The starting design was a 71-residue minibinder built around several β-strands, and it had no reliably defined position on its target, the autoproteolytic subunit of bacterial translesion error-prone DNA polymerase V. All structures and outcomes described here were computed, and none has been tested experimentally.

Target sequence: MLTSLHDFISASLFSTRELPLFGCPVPAGFPSPADDHLEGPFDLNRLLFRHPASTFLARVSGDSMIEAGIHPGDLVAVDRALRADHGSIVVAVVEGEHTIKRLQFRAGQPWLVAENARYAPLPIDPDVGLLVWGVVTHVIHSLAGAPAAK

Starting binder sequence: SNIPRKSSVKKFEKDGYIIELYEKAGKDEDTGEWKYFYIKMKWDIENKEHVEPQIIISKKRYDELVKELSQ

Computed backbone of the complex, before any changes:
Amino acid sequence: MLTSLHDFISASLFSTRELPLFGCPVPAGFPSPADDHLEGPFDLNRLLFRHPASTFLARVSGDSMIEAGIHPGDLVAVDRALRADHGSIVVAVVEGEHTIKRLQFRAGQPWLVAENARYAPLPIDPDVGLLVWGVVTHVIHSLAGAPAAK
Amino acid sequence: SNIPRKSSVKKFEKDGYIIELYEKAGKDEDTGEWKYFYIKMKWDIENKEHVEPQIIISKKRYDELVKELSQ
Repeated sequence: MLTSLHDFISASLFSTRELPLFGCPVPAGFPSPADDHLEGPFDLNRLLFRHPASTFLARVSGDSMIEAGIHPGDLVAVDRALRADHGSIVVAVVEGEHTIKRLQFRAGQPWLVAENARYAPLPIDPDVGLLVWGVVTHVIHSLAGAPAAK
Repeated sequence: SNIPRKSSVKKFEKDGYIIELYEKAGKDEDTGEWKYFYIKMKWDIENKEHVEPQIIISKKRYDELVKELSQ
């Protein structure tokens, strides 16, 4: 199943929540939480949403981007104000659907490339044009399972 | 092989909007040659935000827009 997005939520609707951040890198295996280098309050919204008015969170379905670390059920942050470049992961509008692909310049033209070898790259005719809805800036992948919904 | 020009932007004000036409250098993954690609964006002057999806366009379409918007 091609990767697509659903359940869009504007980042501008989120409340600020401040979290503590350690002032030094935390080594794998053993954190050091009680030191004088704890940085001040950290606002996750500022990290994730450079442009809150143009940024949306969306839920991922499909598996065409798994080699980029984007899995079914993940959340992605999509910035509609950010200019796409070669190598950007973009949300393109293809046949009326939002789809996630990597934008690459290959063989003299732009391509939409899945990050999954099972899916064929899609060449883009620049004379038709490609609508890039937004640029994916973050993926949030849960590693601690949530209980299944009833 | 030639070293590419720096990326550039041309801006045209029309009807309360700024049309932004970008020329960006990118290296072709297969050939290693530098190629340009072109992006059109539209900025709303009053609301201070981009208002349409950005559109990757051909050099031909870019040249047409520059000509049309320069008139």

Each mutant was made from, and compared with, the best design up to that point, called the reference. All edits were in the binder.

K27R exchanged one positive side chain for another in strand 2, where Lys27 had no assignable contacts. Predicted binding was unchanged, and the start remained the reference. The binder's placement was still too uncertain to interpret.

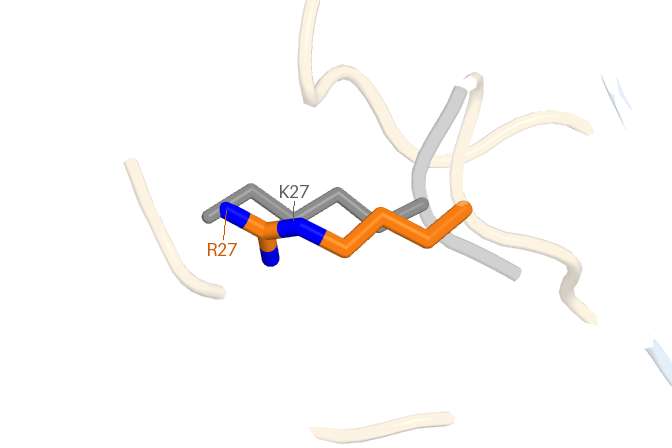
K27R, with the old side chain gray and the new one orange; target residues, blue in close-ups, are too distant to appear here. These views use one predicted model apiece and draw its polar contacts as dashes; the description keeps to bonds found in a majority of the models.

H50Y replaced His50 in strand 4, whose contacts were likewise unknown. This mutant was predicted to bind far more tightly and became the reference. The binder now took a defined position, with Tyr50 lying against target Ala81 and making a backbone hydrogen bond to target Arg80. The larger ring may have helped seat it on this loop.

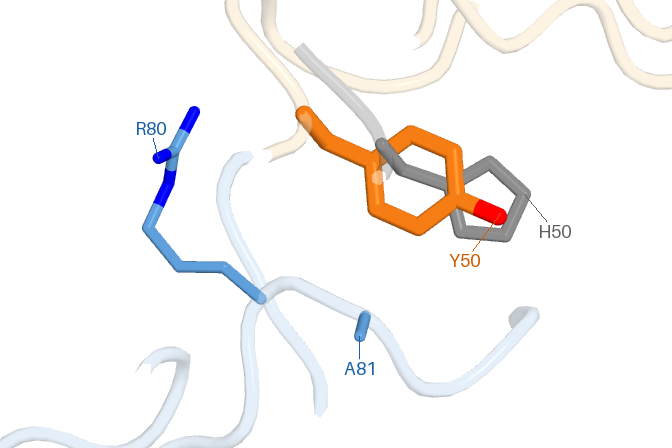
H50Y beside target Arg80 and Ala81.

E29D shortened a loop glutamate that rested on target His86 and hydrogen-bonded to it. Predicted affinity was lower, so the edit was dropped. Asp29 kept both interactions and added a backbone hydrogen bond with target Phe105, but binder Arg61 left target Asp127. The local contacts did not explain the decline.

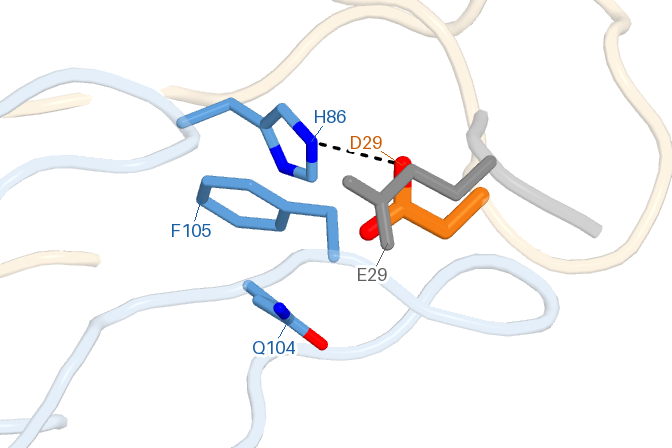
E29D with target His86, Gln104 and Phe105.

E29M/D30P changed the same glutamate along with Asp30, which only grazed target Arg106. The pair was predicted to impair binding severely. Met29 stayed against target His86 without the hydrogen bond, and Pro30 made no lasting contact. Binder Gln54 gained packing on target Ala84, while binder Lys24, Asp28 and Tyr50 each lost some. The missing bond or a loop stiffened by proline could have been responsible.

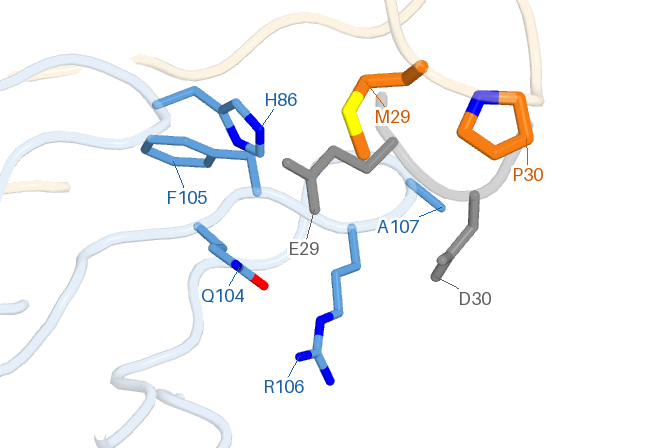
E29M/D30P with target His86 and Gln104 through Ala107.

P4E/E52P altered two loop residues: Pro4 had no regular partner, and Glu52 brushed target Arg80. Predicted binding stayed about level, and neither edit was kept. Pro52 settled against Arg80 as the binder shifted, gaining contact with target Gly108 but losing the salt bridge from its Lys24 to target Asp85. Gains and losses may have cancelled.

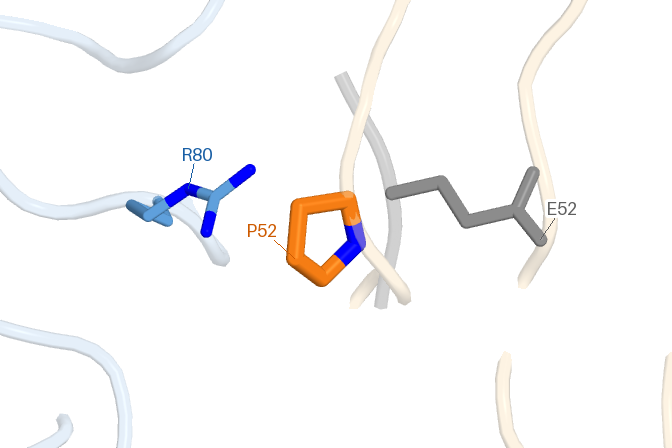
E52P near target Arg80, with the old binder superimposed on the new pose.

Y22E put an acid in strand 2, where Tyr22 had leaned on target Arg83. Predicted binding was greatly reduced. Glu22 still lay against Arg83 and formed a salt bridge to it, as did binder Glu20. However, binder Ile39, Pro53 and Arg61 came away from target Arg83, Leu131 and Asp127, respectively. The charge pairing apparently came at the cost of packing across the interface.

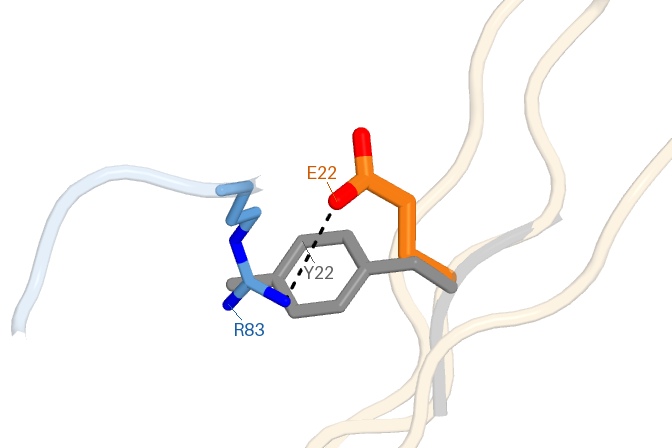
Y22E next to target Arg83.

G26F/K35V introduced hydrophobic side chains in strands 2 and 3, where neither Gly26 nor Lys35 had consistently reached the target. Predicted affinity was higher, and both edits joined H50Y in the reference. Phe26 covered target His86 and Phe105, while Val35 only skimmed target Phe105 and Gly108. Binder Arg5 gained a salt bridge to target Asp85 and a hydrogen bond to the His86 backbone, although binder Asp28 and Glu29 lost contacts. Burying the target's rings probably helped, but neither edit could be credited alone.

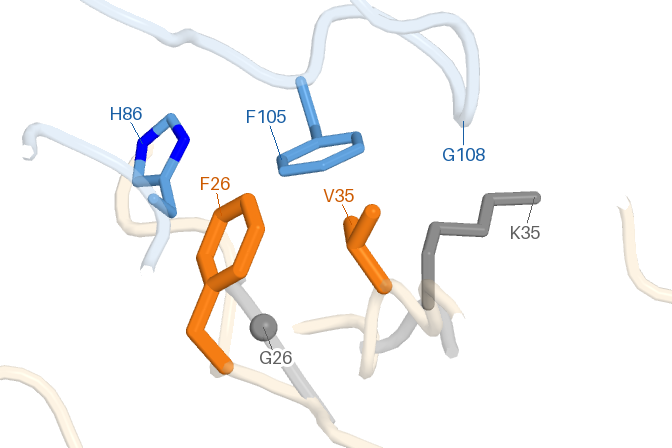
G26F/K35V with target His86, Phe105 and Gly108.

F37K/S58H edited two separate patches. Phe37 in strand 3 had rested on target Asp85 and Phe105, and Ser58 in a loop had nestled against target Pro126 and Asp127, hydrogen-bonding to both. The mutant was predicted to bind much more weakly and could no longer be placed reliably. A charge on the aromatic patch, a bulky ring in the serine's place, or both could have spoiled the fit.

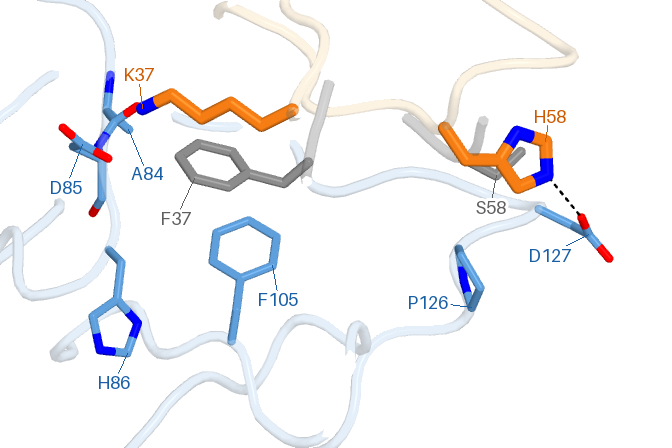
F37K/S58H with target residues including Asp85, Phe105, Pro126 and Asp127.

F26T removed the ring that covered target His86 and Phe105. The edit was predicted to impair binding, so Phe26 stayed. Thr26 touched the same residues, but binder Arg5 lost its salt bridge and hydrogen bond. As those were also absent with glycine here, a large side chain may both bury more surface and favor the arrangement that lets Arg5 engage.

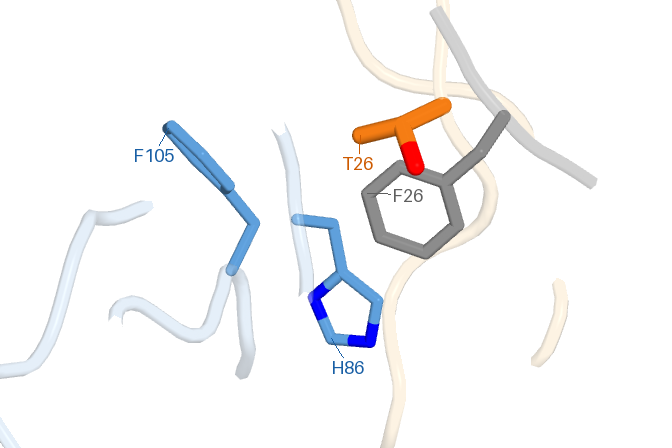
F26T against target His86 and Phe105.

Q54A trimmed a glutamine in strand 5 that contacted target Arg83 and Val132 and hydrogen-bonded to the backbone of target Leu82 and Ala84. Predicted affinity hardly moved, and the reference kept Gln54. Ala54 retained only the position's backbone pairing with Val132, while binder Tyr50 and Glu52 gained backbone hydrogen bonds to target Arg80, and binder Pro53 met target Trp133. These may have compensated for the missing side chain.

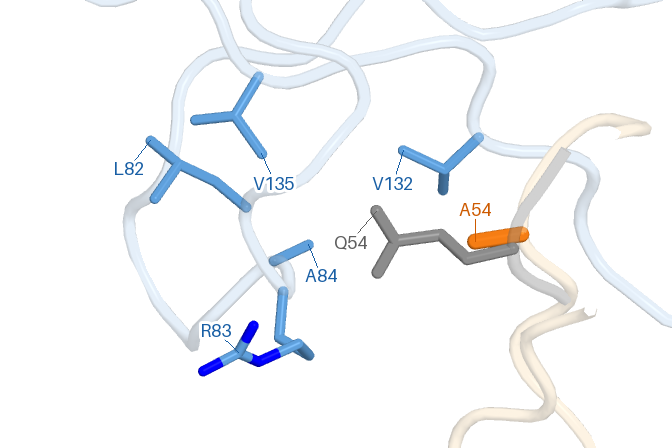
Q54A among target Leu82, Arg83, Ala84, Val132 and Val135.

Y22D placed a short acid where Tyr22 lay against target Arg83. Predicted binding was improved, and this mutant became the reference. Asp22 kept the packing, and both it and binder Glu20 formed salt bridges to Arg83. Glutamate had made the same bridges, but this time no contacts were lost elsewhere. The shorter side chain may have paired with the arginine without displacing its neighbors, though the reference had also acquired G26F/K35V since Y22E was tried.

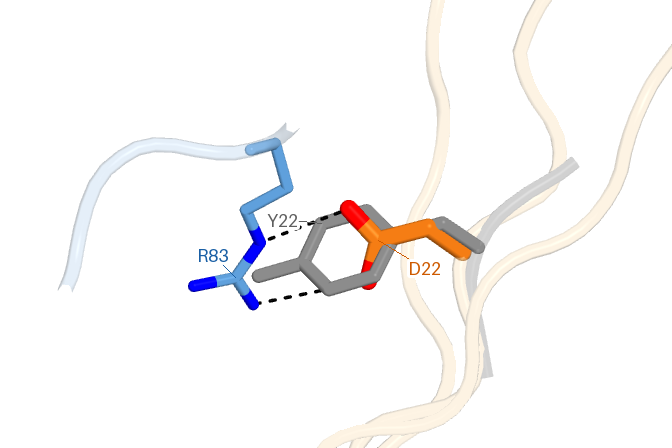
Y22D next to target Arg83.

I55V took one carbon from Ile55, which sat on target Leu131 from strand 5. Predicted binding was essentially unchanged, and isoleucine was retained. Val55 still reached Leu131 and also met target Gly129, suggesting that either branched hydrophobic residue suited the site.

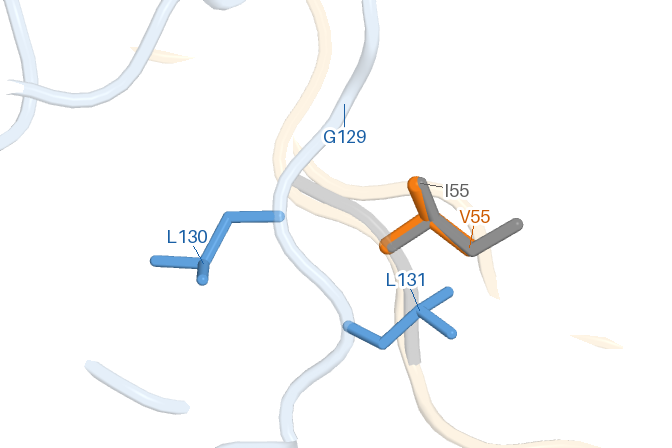
I55V with target Gly129, Leu130 and Leu131.

V35S put a small polar residue in place of Val35, which had only light contact with target Phe105 and Gly108. Predicted affinity was far lower. Ser35 grazed Gly108 alone, and binder Arg5 lost its hold on target Asp85 and His86. Valine favors β-strands and may have supported the surrounding structure; Arg5 had lacked these bonds with lysine here too.

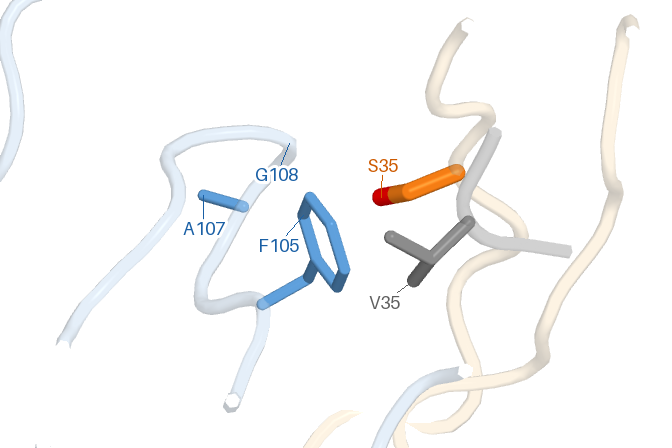
V35S near target Phe105, Ala107 and Gly108.

R5L/I39Y replaced Arg5, the strand 1 partner of target Asp85 and His86, and Ile39, which touched target Arg83 from strand 3. Together the edits were predicted to impair binding greatly. Leu5 found no stable partner, Tyr39 remained on Arg83, and binder Lys24 lost its packing on Asp85. Losing the arginine's charge pairing was a plausible cause, but crowding by tyrosine could not be excluded.

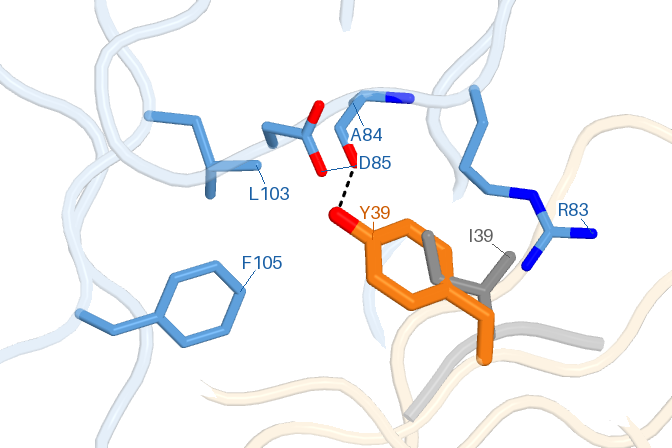
I39Y with target Arg83, Ala84, Asp85, Leu103 and Phe105.

F37V shrank the side chain that spanned target Asp85 and Phe105. This mutant was predicted to bind far more weakly. Val37 reached only Phe105, and binder Arg5 again lost its contacts. Hydrophobic character alone seemed insufficient without the ring's reach, a reading consistent with the earlier mutant containing F37K.

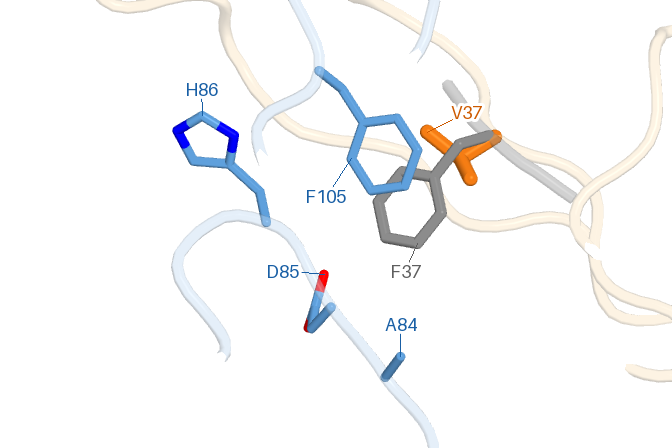
F37V with target Ala84, Asp85, His86 and Phe105.

M41T changed a strand 3 methionine that lay along target Arg83. Predicted binding was reduced, and the reference stood. Thr41 kept the contact and added a hydrogen bond to Arg83, but binder Asp22 lost its packing there and binder Arg5 lost some of its contacts. The new bond probably did not make up for the fit of the longer side chain.

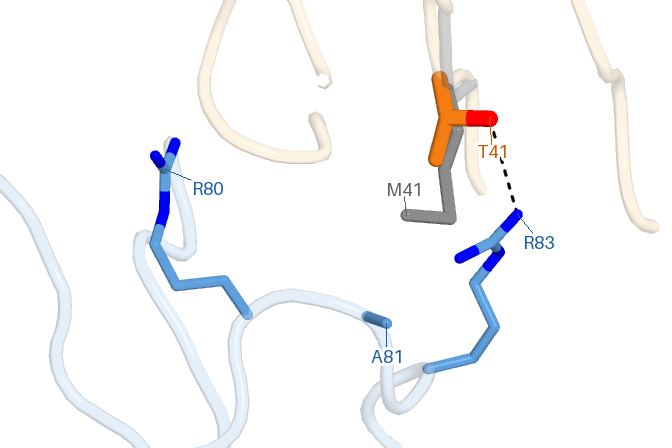
M41T beside target Arg80, Ala81 and Arg83.

The best design overall was the last reference, Y22D/G26F/K35V/H50Y. It had a confidently modelled interface and was predicted to bind far more tightly than the start.

Final binder sequence: SNIPRKSSVKKFEKDGYIIELDEKAFKDEDTGEWVYFYIKMKWDIENKEYVEPQIIISKKRYDELVKELSQ

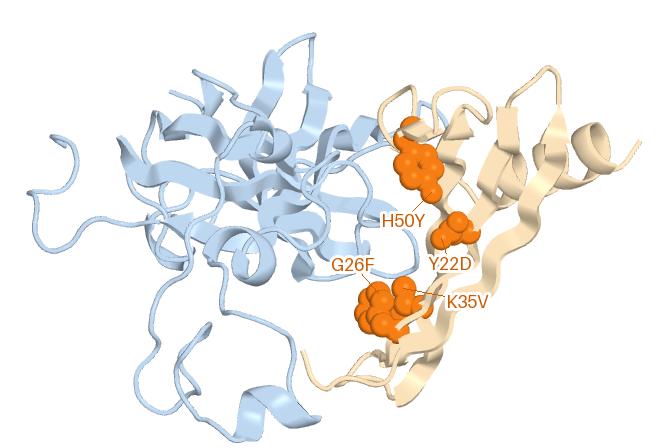
The final complex, with the target pale blue, the binder pale orange and side chains that differ from the start as orange spheres.

Taken together, the predictions favored a binder that surrounded target Arg83 with acids at positions 20 and 22, nonpolar Ile39 and Met41, and Tyr50, which also rested on target Ala81. Nearby, target Asp85 paired with the binder's positive Arg5 and Lys24. The target surface around His86 and Phe105 was best served by aromatic rings at binder positions 26 and 37, with valine at 35. Further along, binder Gln54 and Ile56 paired backbones with target Val132 and Leu130. The untested Ile56 also packed among target Leu103, Phe105, Leu130 and Val132, and binder Ser58 bonded to target Pro126 and Asp127.

The predictions tolerated smaller side chains at binder positions 54 and 55. They disfavored shrinking either phenylalanine, small polar residues at 35 or 41, the changes tried at 29 and, in the setting tested, glutamate at 22. Above all, they argued against adding a hydrogen bond or salt bridge at the expense of existing packing or of Arg5's contacts.